# Side-chain replacements in an antibody Fv against VorD

The target is the archaeal ketoisovalerate oxidoreductase subunit VorD: MAEAIKPGTDNKTGGWRARKPVVDEKKCIGCYTCERDCPDGTIKVGKNKKAKVDYEYCKGCGVCANECPVKAIDMKDEK

The starting Fv, numbered sequentially along each chain, is: VH: EVQLVESGGGLVQPGGSLRLSCAASGYTLYNNYIHWVRQAPGKGLEWVARVLPLNGKTSYNQKFKGRFTLSVDNSKNTAYLQMNSLRAEDTAVYYCARDTLAWWGQGTLVTVSS VL: DIQMTQSPSSLSASVGDRVTITCRSSQSVTNSYGISFLHWYQQKPGKAPKLLIYTASYLLSGVPSRFSGSGSGTDFTLTISSLQPEDFATYFCSQDRNTVRTFGQGTKVEIK

This is the structural model for those sequences.
């Protein structure tokens, strides 16, 4: 974790994160681990069996990247 | 290099208490679920509990709730398992693990005996 | 809690044999999309368990291709297609369908 993310004034927390999880769909096996373990419930496995991040609400904590058994999720800077 | 190292095991009398440590190096515990799993000598594996240091949220195997308490000191990058009211059947090697139990420490032995 | 039962408890086999270990859960560990939260571990004496197979059938990187997993619902199988001397170990299945994790009692594989 590079920096702590300060709370914003909006229910939409995605604008305040410093880094975001990015799913490599070629590596993703659709195992639901990230969906089960996300503390904020902001990543879901869709009908195509690939994880999808709700970037409006994701806080960028990186739990999903760490928990992914195939390392299909990378944390990338938000610039 | 990434490591998980358990410590704090030893001999304790029935009814006693012991605090185990799981120290991480080479990465931060903050955003990793940390688990404790135990194995009695010659027996199978038994999941004890997990914590996410980021929010302090814990989940316990109900068998241990009330006797075992999981905590974290983020400044020391260390998770702790406080074990109270120990019994002979708690004798086991205690492991900490992360990444959905893909990475394990070497374990620390707890012996509960008169 | 979901109970996990392995069969057999132990077996002896020769190098080159096909070995099959079964794991049965007391309730389904498979979600509505067909993903089974069932995993296989290898444990050698004095060592921590090593994860071999994730979600019933996904073989982790670095695990020899002679290992494979199959099954869904409540019935699962680990297969070693041609047993090697380094495969002497105890094998565990594990489920984490919900937060609470449970393990099978283990299957000890001995090389004749």
């Amino acid at each position: 974790m590079a920096e702590a993310i300060k709370p914003g004034t909006d229910n939409k927390t995605g604008g305040w994160r410093a880094r975001k999880p990015v799913v490599d769909e070629k590596k993703c096996i659709g195992c639901y681990t990230c969906e089960r373990d996300c503390p904020d419930g902001t990543i879901k496995v869709g009908k195509n069996k690939k994880a999808k991040v709700d970037y409006e609400y994701c806080k960028g904590c990186g739990v999903c990247a760490n928990e992914c058994p195939v390392k299909a999720i990378d944390m990338k800077d938000e610039k | 290099e990434v490591q998980l190292v358990e410590s704090g095991g030893g001999l304790v009398q029935p009814g006693g208490s012991l605090r185990l440590s799981c120290a991480a190096s080479g990465y931060t515990l903050y955003n990793n679920y940390i688990h404790w799993v135990r194995q009695a000598p010659g027996k199978g594996l038994e999941w004890v509990a997990r914590v996410l240091p980021l929010n302090g949220k814990t989940s316990y195997n109900q068998k241990f709730k009330g006797r075992f308490t999981l905590s974290v000191d983020n400044s020391k990058n260390t998770a702790y398992l406080q074990m109270n009211s120990l019994r002979a059947e708690d004798t086991a090697v205690y492991y900490c693990a992360r990444d959905t139990l893909a990475w394990w420490g070497q374990g620390t032995l707890v012996t509960v005996s008169s | 809690d979901i109970q996990m039962t392995q069969s057999p408890s132990s077996l002896s086999a020769s190098v080159g044999d096909r070995v099959t270990i079964t794991c049965r859960s007391s309730q389904s560990v498979t979600n509505s999309y067909g993903i089974s939260f069932l995993h296989w571990y290898q444990q050698k004496p004095g060592k921590a368990p090593k994860l071999l197979i994730y979600t019933a059938s996904y073989l982790l990187s670095g695990v020899p291709s002679r290992f494979s997993g199959s099954g869904s619902g409540t019935d699962f199988t680990l297969t070693i297609s041609s047993l090697q001397p380094e495969d002497f170990a105890t094998y565990f299945c594990s489920q984490d369908r919900n937060t609470v994790r449970t393990f099978g009692q283990g299957t000890k594989v001995e090389i004749k």

All structures and binding outcomes here are computed predictions, with no experimental measurements behind them.

## Light-chain T55K

For light-chain T55K, the binding prediction is greatly weakened relative to the starting design. T55, in CDR-L2, only grazes target I29 and C31, and with lysine the complex cannot be modeled reliably. A long, charged side chain probably fits poorly against this uncharged patch. The starting design remains the current lead.

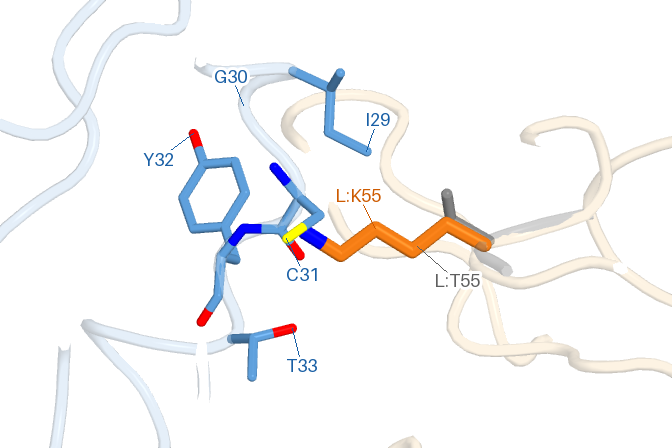
Light-chain T55K is overlaid on the earlier pose near target I29 and C31, with the old side chain gray, the new one orange and target residues blue. Each close-up shows one of several predicted models, with close polar atoms joined by dashes; the text follows the consensus of the predictions, so the two can differ.

## Light-chain I35Y

The predicted effect of light-chain I35Y on binding is strongly detrimental. I35, in CDR-L1, rests against target C31 and Y32, whereas the tyrosine design has no dependable binding geometry. The larger, rigid ring may need more room than this site offers, so isoleucine stays.

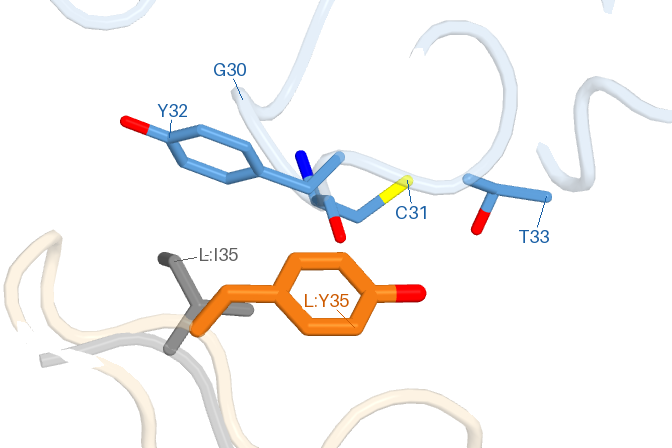
Light-chain I35Y is overlaid on the earlier pose beside target C31 and Y32.

## Light-chain Y33L

Light-chain Y33L, when placed in the current lead, leaves predicted binding about where it was. In this CDR-L1 position, both residues lie against target Y32 and make a backbone hydrogen bond to target K49. The aromatic ring therefore seems dispensable, but leucine offers no advantage and is not adopted.

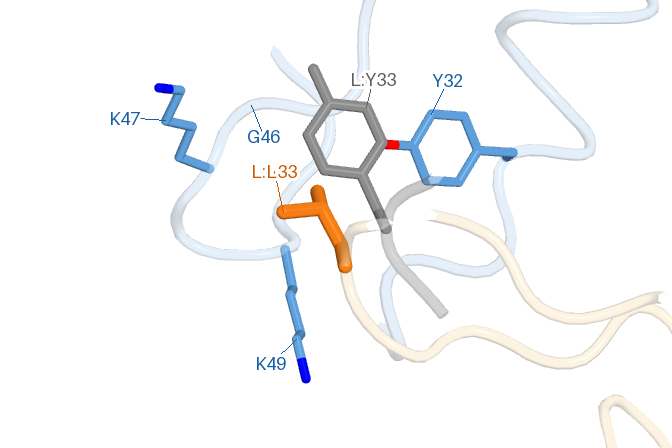
Light-chain Y33L is shown with target Y32 and K49.

## Light-chain Y54E

Following light-chain Y54E, the complex is predicted to be far less stable. Although Y54 is a framework residue, it covers target C31 and P69 and hydrogen bonds to target T33. The glutamate design cannot be placed with confidence. It plausibly suffers both from losing the broad ring and from bringing a charge to a largely nonpolar surface. Tyrosine is retained.

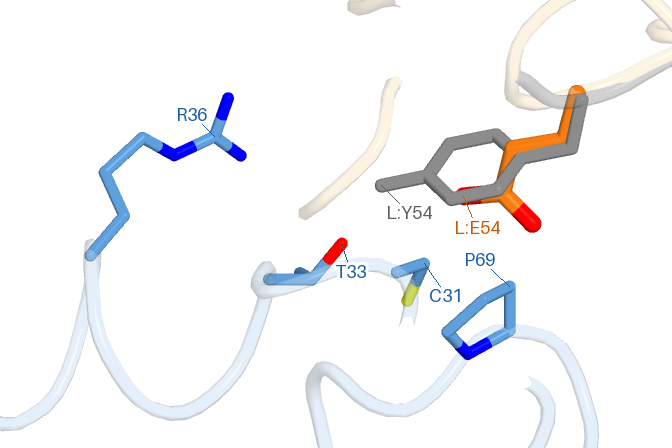
Light-chain Y54E is overlaid on the earlier pose near target C31, T33 and P69.

## Light-chain D96P

What is modeled here is light-chain D96P, and it appears to impair binding severely. D96, in CDR-L3, holds target R36 through a salt bridge and a backbone hydrogen bond. No reliable complex emerges with proline, which cannot pair with the arginine's charge and may also distort the loop. The replacement is dropped.

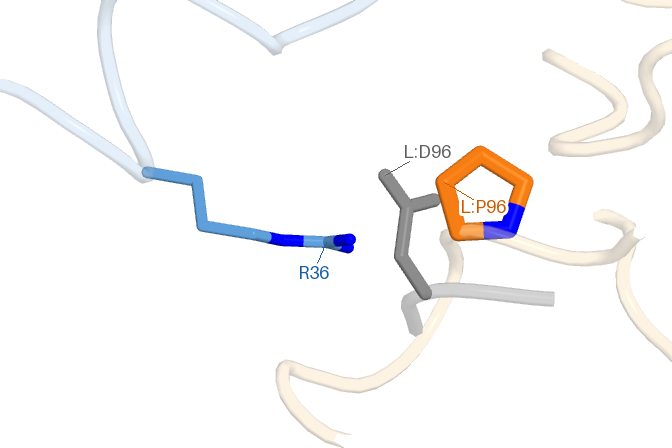
Light-chain D96P is shown with target R36.

## Light-chain D96Y

With light-chain D96Y applied, predicted binding is greatly reduced, and the lead is unchanged. Tyrosine allows a more ordinary backbone than proline, yet the binding geometry is again uncertain. The two replacements share the loss of a carboxylate, which points to the salt bridge with target R36, although tyrosine's bulk could also contribute.

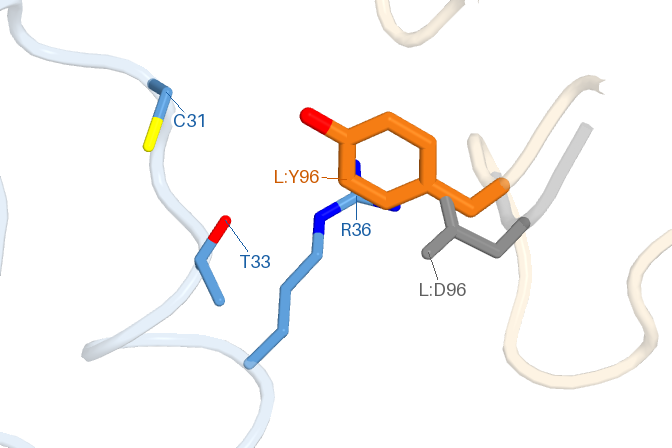
Light-chain D96Y is shown near target C31, T33 and R36.

## Heavy-chain T100S

For heavy-chain T100S, the binding prediction is essentially unchanged relative to the current lead. T100, in CDR-H3, leans against target E67, while serine hydrogen bonds to that residue's side chain and backbone. The polar contacts may simply offset the packing lost with the methyl group. Threonine is kept.

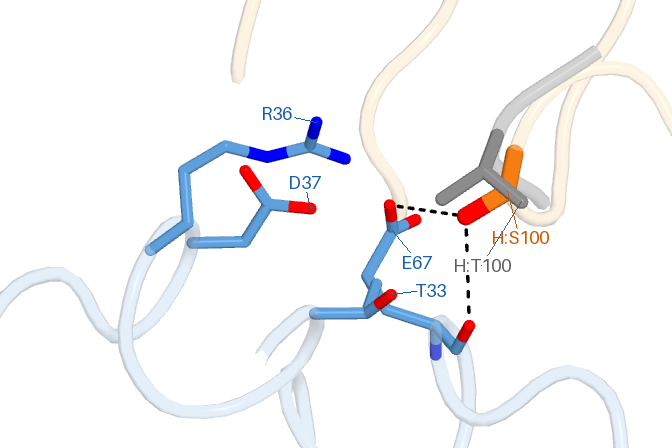
Heavy-chain T100S is shown with target D37 and E67.

## Light-chain Y58P

The modeled effect of light-chain Y58P on binding is highly detrimental. Y58, in CDR-L2, spans the hydrophobic target residues I29 and V70, and the proline design yields no trustworthy arrangement. Proline has much less reach and also constrains the backbone, so either property could be responsible. Tyrosine remains.

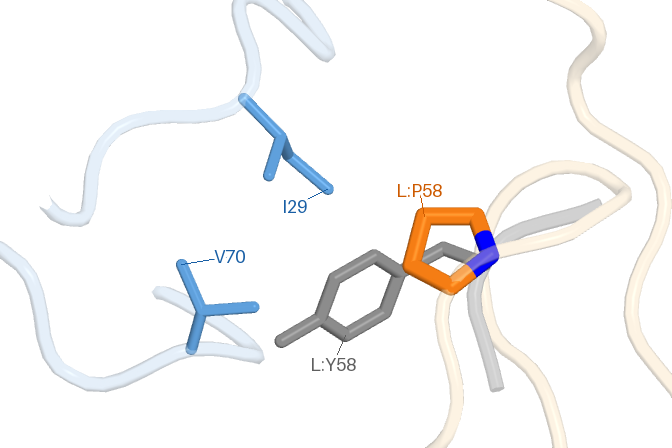
Light-chain Y58P is shown with target I29 and V70.

## Heavy-chain L52M

Heavy-chain L52M, when placed in the current lead, shifts predicted binding sharply for the worse. L52, in CDR-H2, nestles against target P39 and V63, but methionine reaches only V63. Heavy-chain Y33 also loses its contact with target V63, and heavy-chain D99 loses its salt bridge to target K71. Both side chains are hydrophobic, so leucine's branched shape is the likely advantage, and it is retained.

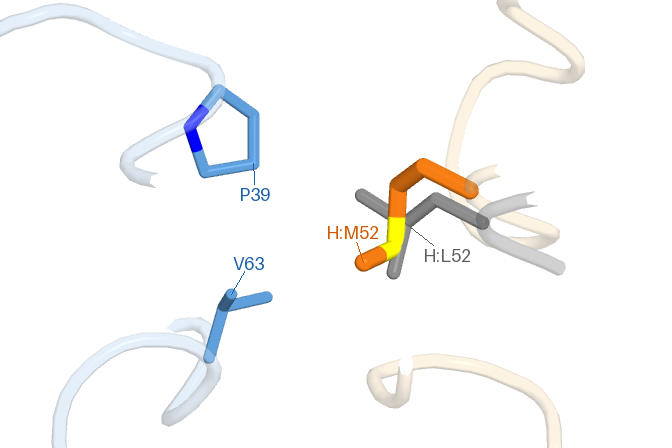
Heavy-chain L52M is shown with target P39 and V63.

## Light-chain F37T

Following light-chain F37T, the modeled complex is much less stable. F37, in CDR-L1, sets its ring against target Y32, whereas threonine gives no well-defined complex. A short, polar side chain probably cannot supply the same packing surface. The replacement is discarded.

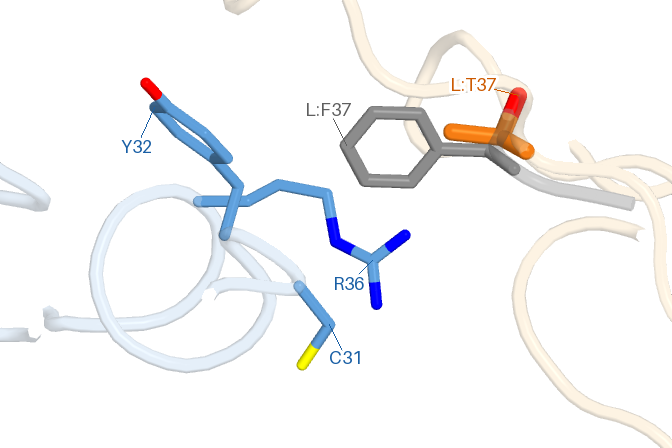
Light-chain F37T is overlaid on the earlier pose near target Y32 and R36.

## Light-chain Y33N

This design models light-chain Y33N, which appears to enhance binding. Asparagine preserves the packing against target Y32 and the backbone hydrogen bond to target K49, and it adds a hydrogen bond to Y32. Elsewhere, heavy-chain T100 switches from packing against target E67 to hydrogen bonding with it. A compact polar group may suit the tyrosine's surroundings, though the gain cannot be assigned to one bond. This design becomes the current lead.

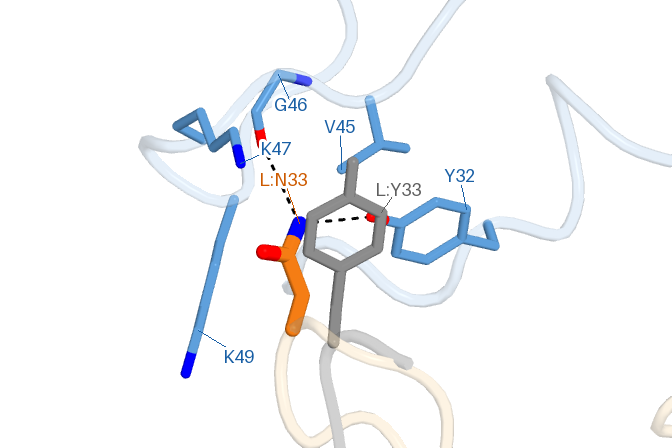
Light-chain Y33N is shown with target Y32 and K49.

## Light-chain N33H

With light-chain N33H applied, binding is presumably maintained. Histidine, like asparagine, touches and hydrogen bonds to target Y32, but the backbone bond to target K49 disappears. Light-chain T55 also loses contact with target C31, while heavy-chain R50 is no longer close to the similarly charged target R36. These changes may roughly balance, and asparagine stays in the lead.

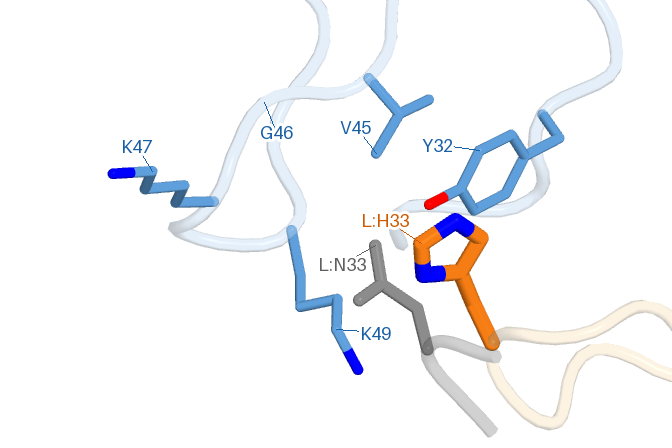
Light-chain N33H is shown with target Y32 and K49.

## Light-chain F37R

For light-chain F37R, the binding prediction is greatly weakened relative to the current lead. Arginine has the length that threonine lacks, yet it too leaves the complex poorly defined. Its flexible chain is probably a poor substitute for the ring against target Y32, and its charge may be repelled by nearby target R36. Phenylalanine is kept.

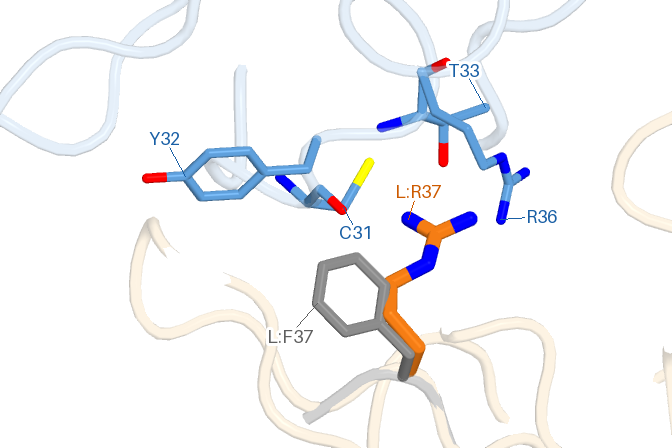
Light-chain F37R is overlaid on the earlier pose near target Y32 and R36.

## Light-chain D96V

The computed effect of light-chain D96V on binding is strongly detrimental. Valine is close to aspartate in size but cannot form the salt bridge to target R36, and no dependable complex results. Together with proline and tyrosine, it suggests that the missing negative charge matters more than bulk. Aspartate stays.

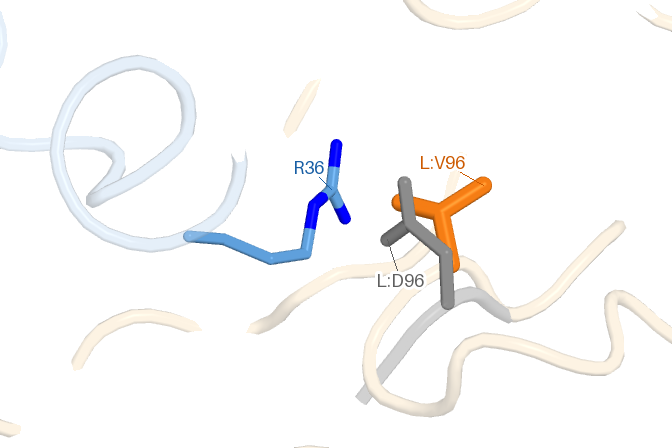
Light-chain D96V is overlaid on the earlier pose beside target R36.

## Light-chain N31S

Light-chain N31S, when placed in the current lead, shifts predicted binding unfavorably. N31, in CDR-L1, lies against target Y32, whereas serine makes no persistent contact with the target. The shorter side chain probably falls short of the ring, so the replacement is not carried forward.

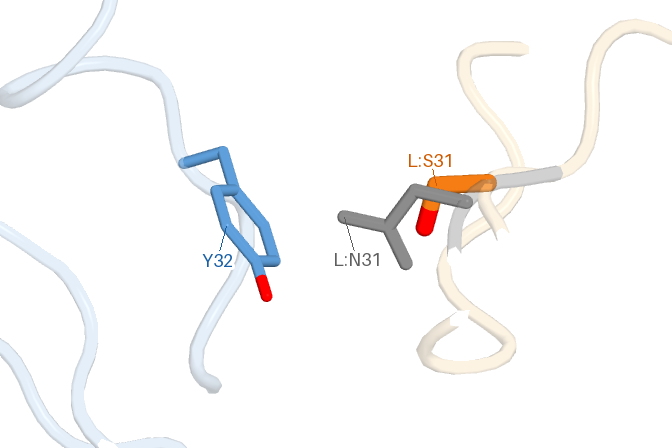
Light-chain N31S is shown with target Y32.

## Light-chain F37V

Following light-chain F37V, the complex is expected to be far less stable. Valine preserves nonpolar character, but it gives no reliable binding geometry in place of the phenylalanine contact with target Y32. Considered alongside threonine and arginine, it suggests that this site needs a large, flat, hydrophobic surface. The lead keeps F37.

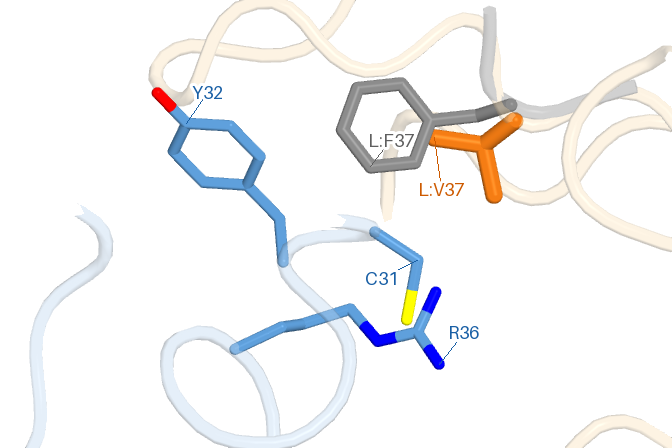
Light-chain F37V is overlaid on the earlier pose near target Y32 and R36.

## Heavy-chain D99S

The replacement modeled here is heavy-chain D99S, and it appears to enhance binding. D99, in CDR-H3, forms a salt bridge with target K71 but also sits near the negative charge of target E67. Serine removes both interactions and hydrogen bonds to the backbone of target N66. In addition, light-chain F37 gains contact with target R36, heavy-chain R50 is no longer close to that arginine, and heavy-chain T100 loses its hydrogen bond to target E67.

Relief of repulsion, together with the new contacts, plausibly outweighs the lost salt bridge. This design becomes the current lead, with light-chain Y33N retained.

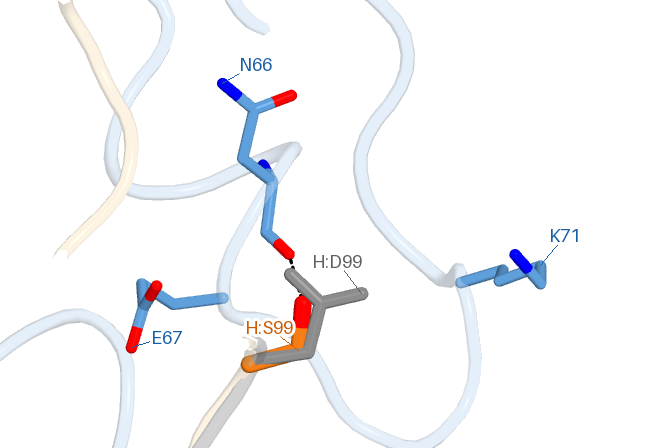
Heavy-chain D99S is shown with target N66, E67 and K71.

## Light-chain N33H alongside heavy-chain S99

With light-chain N33H applied to this lead, predicted binding is approximately maintained. Asparagine touches target Y32 and K49 and hydrogen bonds to each, the latter through the backbone. Histidine keeps only the packing against Y32. The contacts do not explain why this costs so little, and they caution against treating those hydrogen bonds as essential. Asparagine remains.

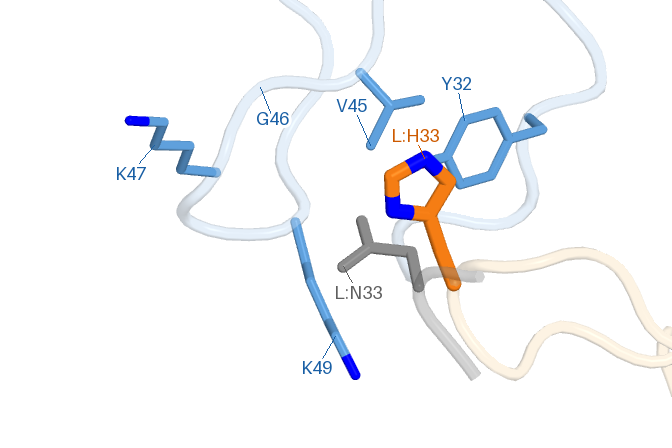
Light-chain N33H is shown in the heavy-chain S99 background with target Y32 and K49.

## The design with light-chain Y33N and heavy-chain D99S

The best design overall combines these two replacements. It has a confidently modeled interface and is predicted to bind better than the starting Fv.

Its sequence is: VH: EVQLVESGGGLVQPGGSLRLSCAASGYTLYNNYIHWVRQAPGKGLEWVARVLPLNGKTSYNQKFKGRFTLSVDNSKNTAYLQMNSLRAEDTAVYYCARSTLAWWGQGTLVTVSS VL: DIQMTQSPSSLSASVGDRVTITCRSSQSVTNSNGISFLHWYQQKPGKAPKLLIYTASYLLSGVPSRFSGSGSGTDFTLTISSLQPEDFATYFCSQDRNTVRTFGQGTKVEIK

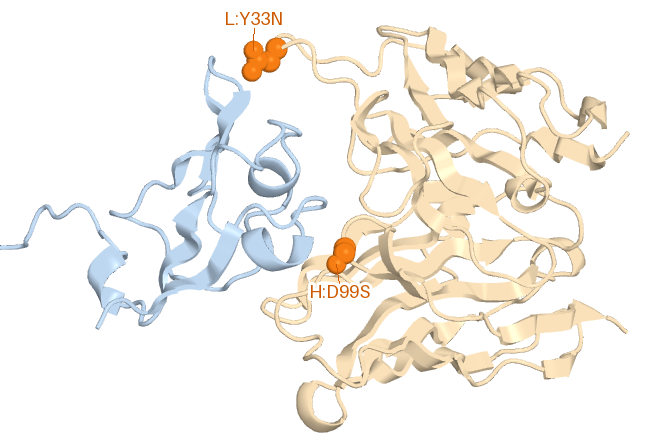
The whole complex is shown with the target pale blue, the Fv pale orange, and light-chain Y33N and heavy-chain D99S as orange spheres.

## What VorD favors in a binder

The predictions favor close, mostly nonpolar packing by the light chain. Light-chain I35 and F37 meet the target surface around C31 and Y32, light-chain Y54 covers target C31 and P69, and light-chain Y58 spans target I29 and V70. Positions 37, 54 and 58 appear to need their aromatic rings, while position 35 prefers isoleucine to a bulkier tyrosine. Light-chain position 33 is more tolerant, with asparagine or histidine favored, and light-chain position 31 prefers asparagine to serine.

On the heavy chain, the models favor branched L52 against target P39 and V63, and small, neutral hydroxyl side chains at positions 99 and 100 near target N66 and E67. Heavy-chain N31, N32, Y33, R50 and L54 also contact the target, including a salt bridge from R50 to target D37, but their tolerance for replacement is untested.

Charge has to be judged against all its neighbors. The predictions favor aspartate at light-chain 96, facing target R36, but disfavor it at heavy-chain 99, where target E67 lies nearby. They also argue against lysine at light-chain 55, arginine at light-chain 37, glutamate at light-chain 54, and proline at light-chain 58 or 96.